The binder covered a surface made mostly of loops, with a small contribution from strands, on a thermonuclease family protein from Sphingomonadaceae. The patch mixed charged and polar groups with aliphatic and aromatic side chains.

Target sequence, possibly a single domain of the protein: MLSAATFWGVWTLSAPATNAATGNDTESAAFSICGEGPRTNCIVDGDTLYYQGIKIRIADIDTPETNPPRCAEEGRLGKAATQRLLQLVNAGPFTLQTIDRDEDRYGRKLRVLTRGGKSLGGVLVDEGLARWYQGGRRLWC

Starting binder, a nanobody (VHH): QLQLVESGGGLVQAGGSMRLSCAASRNISTLVMGWHRQAPGKQRELVAKILFFTTDYADSVKGRFTISRDNTKNTVYLQMNSLKVEDTAVYYCAAFSFRSPERYWGQGTQVTVSS

Predicted complex (target, then binder):
Amino acid sequence: MLSAATFWGVWTLSAPATNAATGNDTESAAFSICGEGPRTNCIVDGDTLYYQGIKIRIADIDTPETNPPRCAEEGRLGKAATQRLLQLVNAGPFTLQTIDRDEDRYGRKLRVLTRGGKSLGGVLVDEGLARWYQGGRRLWC
Amino acid sequence: QLQLVESGGGLVQAGGSMRLSCAASRNISTLVMGWHRQAPGKQRELVAKILFFTTDYADSVKGRFTISRDNTKNTVYLQMNSLKVEDTAVYYCAAFSFRSPERYWGQGTQVTVSS
């Protein structure tokens, strides 16, 4: 231990401000856009990501397809949704909420991402970059 | 199997308030809970839904209605303020999980708004 005179009063980190976004939210990583390398913590598109090597489908939303999009507008919105999800998960801790069904038929984990109990997918919906999941196909064009 | 029982409906004057309750027979914490309504001669429409603390509302009720839930009581609420005659309908509690085809409905409770 360093001497007590050195830093107990001066070097004490400020306690983090308590706020709803950091309460019981514990999931965090430095996310990137998924590339060719190992997929540990990266964003595939606006409703799909890898976290700690686990592929996750965000269960409460759909975002526009990007590969291939059915029209230019779908492609533009899908790219925007991807970048926005990246910003949201990098902005601070979040929670992976389970739902009644754990995996889809493709083996992806079904989770709702929340911060302070609020859906991060819901932020994309409010911004016009996603729609609430309703099953079936929906057009963006 | 999930059972949903609504209560709290009745007659109210326009401009008034009313709170509906929906008691569920088991844990609802991982379910989407919602309220739908059906006015005479109309199709059933979504009014509000909640998952965790995220809520969504029909445009016609935004700012007037508030959905909430108490997971310890397995109960969902709809607080309806500034009621209008066009809010007159049978209100149904509903539950489902994303990525599941199953839907559960209550029997409905009548809300009548008089001028």
């Amino acid at each position: 231990m360093l001497s007590a005179a050195t830093f107990w009063g001066v070097w004490t980190l400020s306690a983090p401000a308590t706020n709803a976004a950091t309460g019981n939210d514990t999931e965090s990583a430095a996310f990137s856009i998924c590339g060719e390398g190992p997929r540990t913590n990266c964003i595939v598109d606006g409703d799909t990501l890898y976290y700690q090597g686990i592929k996750i489908r965000i269960a409460d939303i759909d975002t526009p397809e990007t590969n291939p999009p059915r029209c230019a507008e779908e492609g533009r919105l899908g790219k925007a949704a991807t970048q926005r999800l990246l910003q949201l998960v990098n902005a601070g801790p979040f929670t992976l909420q389970t739902i009644d069904r754990d995996e889809d038929r493709y083996g992806r984990k079904l989770r709702v991402l929340t911060r302070g109990g609020k859906s991060l997918g819901g932020v994309l919906v409010d911004e016009g970059l996603a729609r609430w999941y309703q099953g079936g196909r929906r057009l963006w064009c | 199997q999930l059972q949903l029982v609504e209560s709290g409906g009745g007659l109210v004057q326009a401009g008034g308030s009313m709170r509906l309750s929906c008691a569920a027979s088991r844990n609802i914490s991982t379910l989407v809970m919602g309220w739908h309504r059906q006015a005479p001669g109309k199709q059933r429409e979504l009014v509000a839904k909640i998952l965790f603390f995220t809520t969504d509302y029909a445009d016609s009720v935004k700012g007037r209605f508030t959905i909430s839930r108490d997971n310890t009581k397995n109960t969902v609420y709809l607080q309806m303020n500034s009621l209008k005659v066009e809010d007159t309908a049978v209100y149904y509690c509903a539950a489902f999980s994303f990525r599941s085809p199953e839907r559960y409905w209550g029997q409905g409770t009548q809300v009548t708004v008089s001028s």

Residues are numbered sequentially along each chain, without an antibody numbering scheme. Of the nanobody's binding loops, CDR1 lay by target Ile99 and Asp100, CDR2 reached from Gln97 and Val112 across to Trp132, and CDR3 sat near Asp60, Asp100 and Tyr133. Each variant was made from, and compared with, the best design so far, called the current lead. All structures and outcomes were computed, with designs judged at their predicted interfaces, and none was measured.

## Variant 1: F53G

Binder Phe53, in CDR2, rested against target Gly117, and their backbones shared a hydrogen bond. Replacing it with glycine gave a predicted gain, and the variant became the current lead. The binder shifted, keeping that bond and adding one from its backbone to target Lys118. Losing the ring may have let the main chain settle more favorably against this target loop.

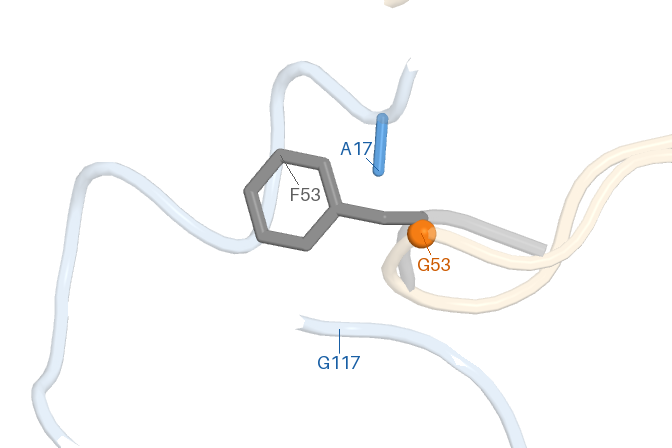
F53G near target Ala17 and Gly117, with the old binder laid onto the new pose, the old side chain in gray, the new residue in orange and target residues in blue. Here and below, any dashes link polar atoms that lie close in one sampled model; the text counts only contacts that most of the models share.

## Variant 2: S97I

In CDR3, Ser97 lay against target Asp100 and was exchanged for isoleucine. The variant ranked lower and was set aside. Isoleucine still touched Asp100, but the binder moved, suggesting that a branched, nonpolar group was a poor neighbor for the carboxylate.

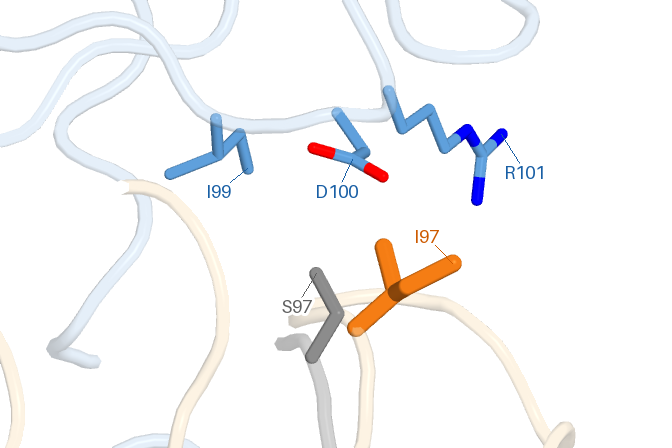
S97I with target Ile99, Asp100 and Arg101.

## Variant 3: G53Q and S100T

Binder Gly53, hydrogen-bonded through its backbone to target Gly117 and Lys118, became glutamine, while Ser100 in CDR3, which had no consistent partner, became threonine. The pair was predicted to improve binding, and both were carried forward.

In a shifted pose, Gln53 kept the backbone bond to Gly117 and leaned on that residue, though the Lys118 bond was gone. Thr100 only grazed target Arg101. Binder Ser97 gained a hydrogen bond to the backbone of target Asp100, and binder Arg99 met target Ile99. The benefit may have come from this reseating, but neither substitution could be credited alone.

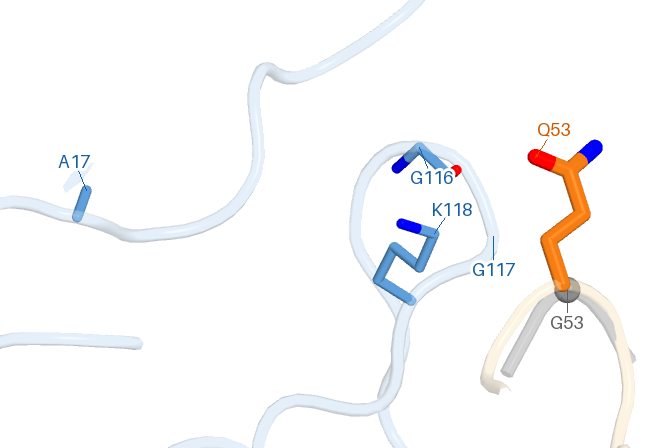
G53Q with target Ala17, Gly116, Gly117 and Lys118.

## Variant 4: P101G

Glycine replaced Pro101, a CDR3 residue with no lasting contact on the target. This was predicted to be advantageous, and the variant became the current lead.

Gly101 made no steady contact either, but the pose changed. Binder Phe52 reached target Ile99, and binder Asp56 gained packing and a hydrogen bond with target Trp132. Meanwhile, target Asp100 lost a salt bridge with binder Arg26, a hydrogen bond with Thr30 and the bond between its backbone and Ser97. Removing proline's constraint on the main chain probably acted indirectly, by letting the loops seat differently.

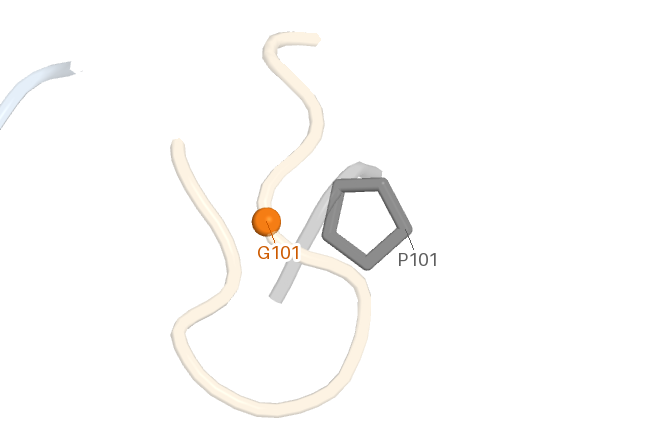
P101G, with no target residue near enough to be drawn.

## Variant 5: T30N and T54G

Thr30 in CDR1, which touched target Ile99 and Asp100, became asparagine. Thr54 in CDR2, which lay against target Ser119 and Trp132 and hydrogen-bonded to the Ser119 backbone, became glycine. The result was a large predicted loss, and neither substitution was kept. The binder could not be placed reliably. Glycine cannot supply threonine's hydroxyl or methyl group, a plausible cause, although this pairing did not separate the two effects.

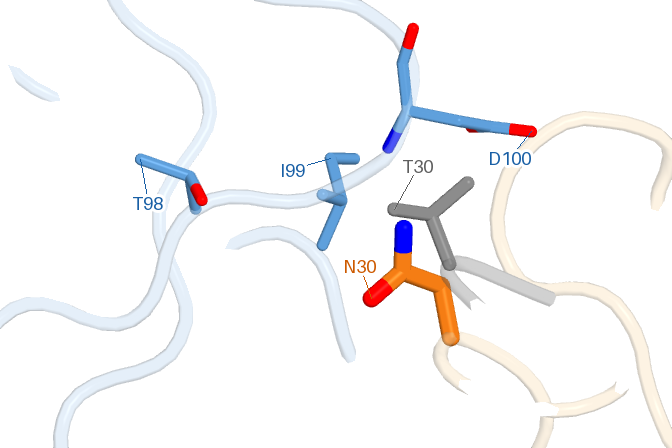
T30N with target Thr98, Ile99 and Asp100.

## Variant 6: F52W

Phe52 in CDR2 sat on target Ile99 and the strand residues Gln97 and Val112. With tryptophan in its place, the design ranked far lower and was dropped. No dependable model of the complex emerged. The larger double ring may simply have exceeded the room available there.

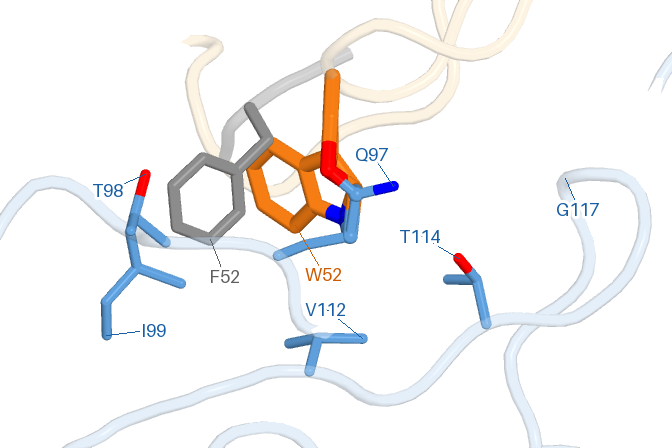
F52W with target Gln97, Thr98, Ile99, Val112, Thr114 and Gly117.

## Variant 7: F52L and T54I

Leucine replaced binder Phe52 over target Gln97, Ile99 and Val112, and isoleucine replaced binder Thr54 beside target Ser119 and Trp132. Together they were predicted to impair binding, so the current lead stood.

Leu52 kept Gln97 and Val112 but missed Ile99. Ile54 touched target Thr114 and Ser119, giving up Trp132 and the hydrogen bond. Binder Gln53 formed new hydrogen bonds to target Gln97 and the Gly117 backbone, evidently without making up the difference. The missing hydroxyl was a likely cost, though either substitution could have contributed.

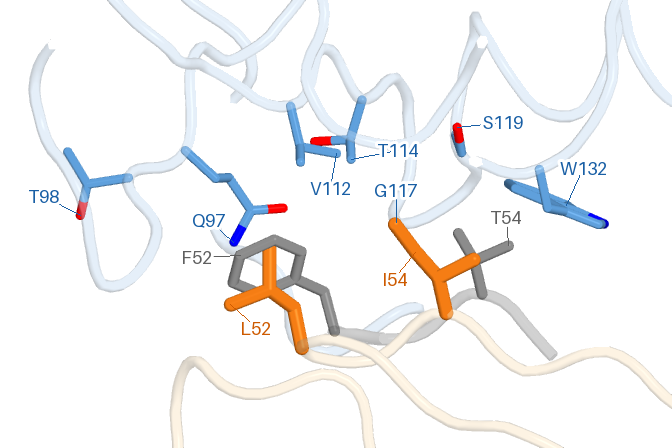
T54I and F52L with target Gln97, Thr98, Val112, Thr114, Gly117, Ser119 and Trp132.

## Variant 8: L51F

Leu51 in CDR2 only brushed target Asp60 and Val112. Enlarging it to phenylalanine was predicted to be very harmful, and leucine stayed. The ring made fuller contact with both residues, while binder Asp56 lost its packing against target Trp132. The added bulk may have crowded the charged Asp60 and disturbed the fit farther along CDR2.

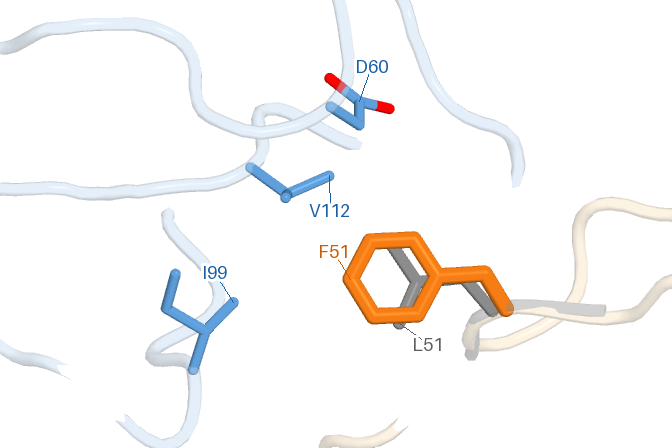
L51F with target Asp60, Ile99 and Val112.

## Variant 9: S97N

Binder Ser97, which hydrogen-bonded to target Asp100 in the current lead, was changed to asparagine. A large predicted loss followed, and the substitution was discarded. The pose was too uncertain to yield contacts. Since both polar asparagine and nonpolar isoleucine had fared worse than serine, the position probably depended on small size as well as hydrogen bonding.

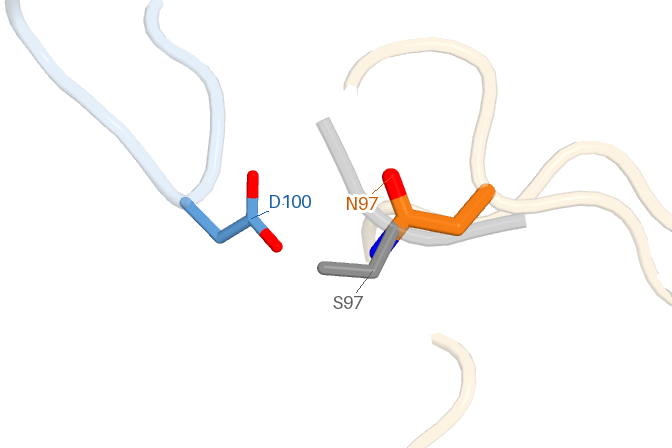
S97N with target Asp100.

## Variant 10: T30M

Methionine took the place of binder Thr30, next to target Ile99 and Asp100. It was predicted to be tolerated, ranking about level with the current lead, which was retained. Met30 touched the same residues, binder Leu31 came against Asp100, and binder Asp56 no longer rested on target Trp132. The site seemed able to accommodate a longer, flexible, uncharged side chain.

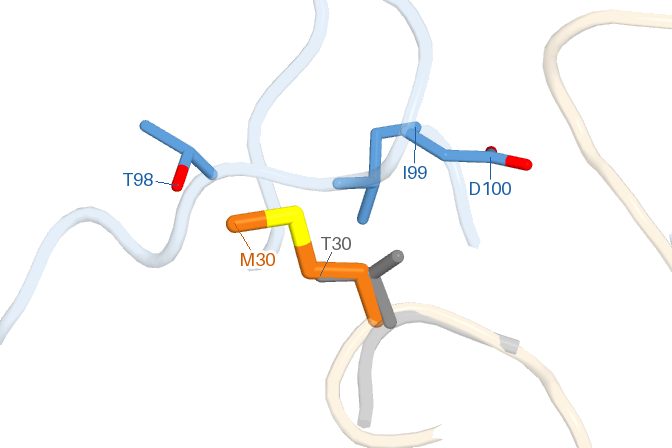
T30M with target Thr98, Ile99 and Asp100.

## Variant 11: F52L

Binder Phe52, in contact with target Gln97, Ile99 and Val112, was changed to leucine, this time alone. The substitution was predicted to be harmless but brought no gain and was not adopted. Leu52 held Gln97 and Val112 while losing Ile99, so a medium-sized hydrophobic group appeared sufficient. This pointed to T54I as the likely source of the loss in variant 7.

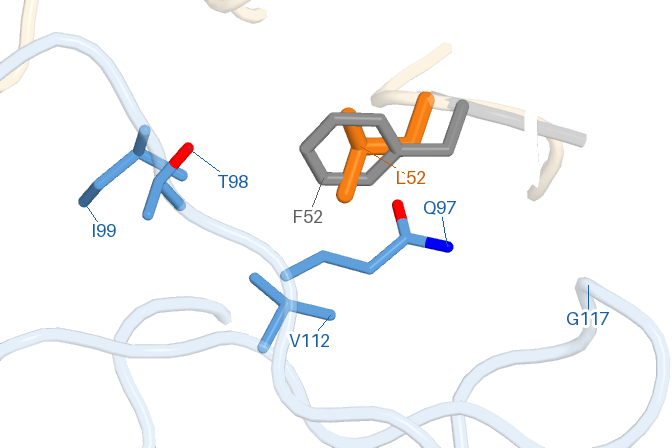
F52L with target Gln97, Thr98, Ile99, Val112 and Gly117.

## Variant 12: T54G

Binder Thr54, which bonded to the backbone of target Ser119 and touched Trp132, became glycine with no accompanying substitution. The variant ranked far below the current lead and was dropped. Its placement on the target was unresolved. T54G was thus enough to account for the loss in variant 5, leaving the effect of T30N unknown. Isoleucine's milder result suggested that threonine's bulk and its hydroxyl both mattered.

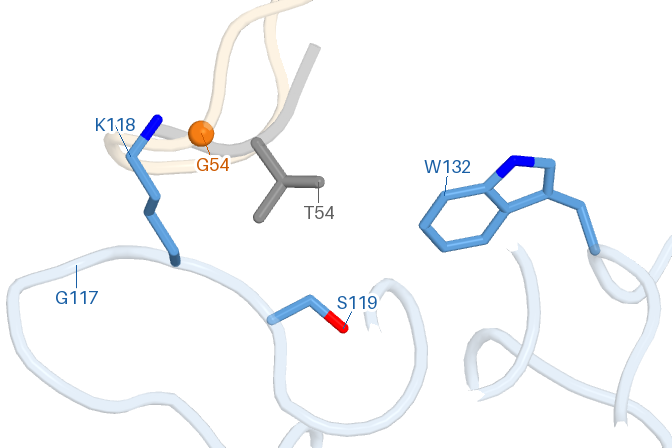
T54G with target Gly117, Lys118, Ser119 and Trp132.

## Variant 13: F52G

Glycine replaced binder Phe52, removing the ring that covered target Gln97, Ile99 and Val112. This was predicted to be severely damaging and was not kept. The binder moved, and Gly52 had only a glancing contact with Gln97. Alongside the leucine and tryptophan results, this implied a patch that needed hydrophobic cover within a limited size range.

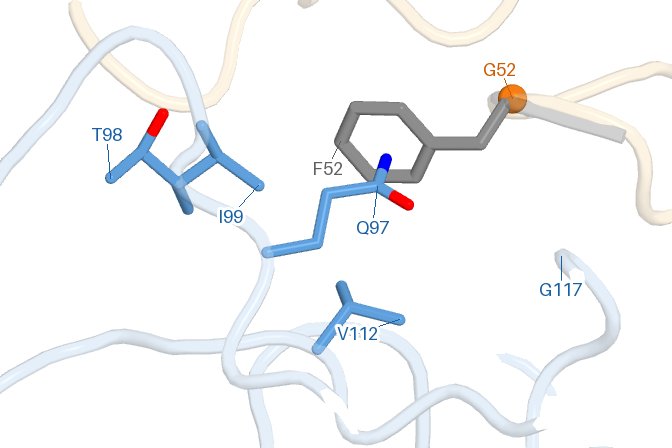
F52G with target Gln97, Thr98, Ile99, Val112 and Gly117.

## Variant 14: F96I

Phe96 in CDR3 leaned on target Tyr133. Substituting isoleucine produced a predicted loss, so phenylalanine remained. Ile96 touched both Tyr133 and target Gln134, and the contacts alone did not explain the drop. A flat ring may have matched this surface better than a branched chain.

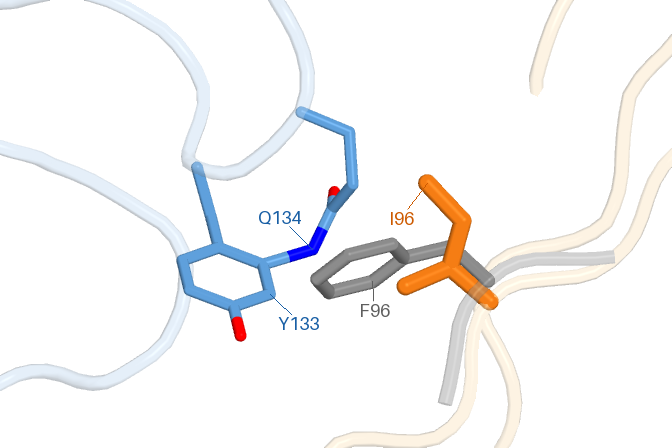
F96I with target Tyr133 and Gln134.

## Variant 15: F96W and R99D

Binder Phe96, beside target Tyr133, became tryptophan. Binder Arg99, which touched target Asp100 and hydrogen-bonded to it through its own backbone, became aspartate. The pair was predicted to be tolerated, with essentially no change in rank, and the current lead was kept.

Trp96 lay against target Gln134 instead of Tyr133. Asp99 preserved arginine's contacts despite the reversed charge, probably because a main-chain bond does not require a particular side chain. Opposing effects of the two substitutions could not be excluded.

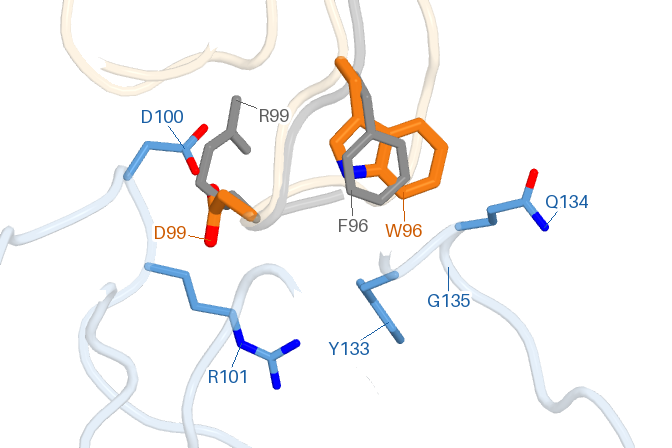
R99D and F96W with target Asp100, Arg101, Tyr133, Gln134 and Gly135.

## Variant 16: T30K and F98N

Lysine replaced binder Thr30 near target Ile99 and Asp100. Asparagine replaced Phe98 in CDR3, which nestled among target Ala59, Asp60, Ile99 and Tyr133 and bonded through its backbone to Asp100. The combination was predicted to impair binding greatly and was discarded. No trustworthy pose was obtained. Losing a ring that bridged several target loops was a plausible cause, but lysine may also have contributed.

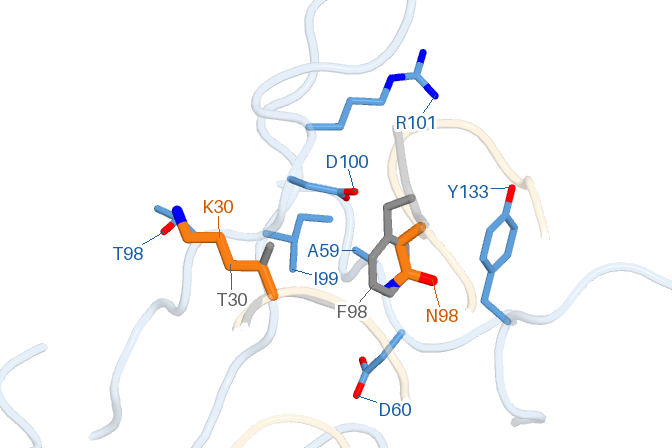
F98N and T30K, with the variant laid onto the earlier design's pose, beside target Ala59, Asp60, Thr98, Ile99, Asp100, Arg101 and Tyr133.

## Variant 17: F52S and S97N

Binder Phe52, over target Gln97, Ile99 and Val112, became serine, and binder Ser97, bonded to target Asp100, became asparagine. This variant ranked far lower, leaving the current lead in place. The complex could not be modelled with confidence. S97N had already caused a large predicted loss alone, so the share due to F52S was unknown, although serine would be expected to cover the hydrophobic patch poorly.

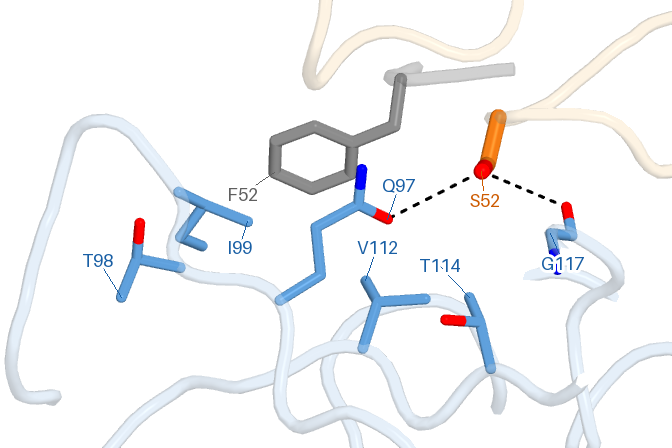
F52S with target Gln97, Thr98, Ile99, Val112, Thr114 and Gly117.

## The best design

Variant 4 was the best overall, carrying F53Q, S100T and P101G relative to the start. It ranked far higher than the starting design, and its interface was predicted with confidence.

Final sequence: QLQLVESGGGLVQAGGSMRLSCAASRNISTLVMGWHRQAPGKQRELVAKILFQTTDYADSVKGRFTISRDNTKNTVYLQMNSLKVEDTAVYYCAAFSFRTGERYWGQGTQVTVSS

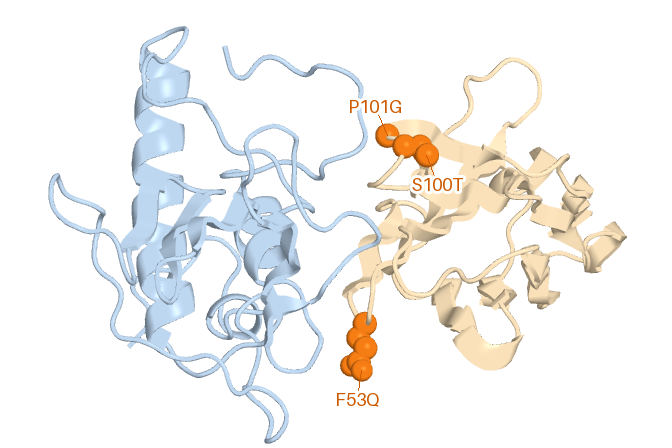
The whole final complex, with the target in pale blue, the binder in pale orange and the side chains that differ from the start as orange spheres.

## What the predictions favored

In CDR2, the predictions favored phenylalanine or leucine at binder position 52, covering target Gln97 and Val112, and threonine at 54, bonding to the backbone of target Ser119. Binder Lys49 and Asp56 also met target Trp132 but were never varied. Position 53 held target Gly117 through its backbone, with glutamine in the best design and glycine preferred to phenylalanine.

In CDR3, they favored a small hydrogen-bonding serine at 97 facing target Asp100, an aromatic residue at 96 near target Tyr133 and Gln134, and glycine over proline at 101. Binder Phe98 appeared central from its contacts, though it was never changed alone. Binder position 99 seemed more permissive, as did position 30 in CDR1, at least toward methionine.

The predictions argued against aromatic bulk at binder position 51, an oversized or absent side chain at 52, loss of the hydroxyl at 54, and larger side chains at 97.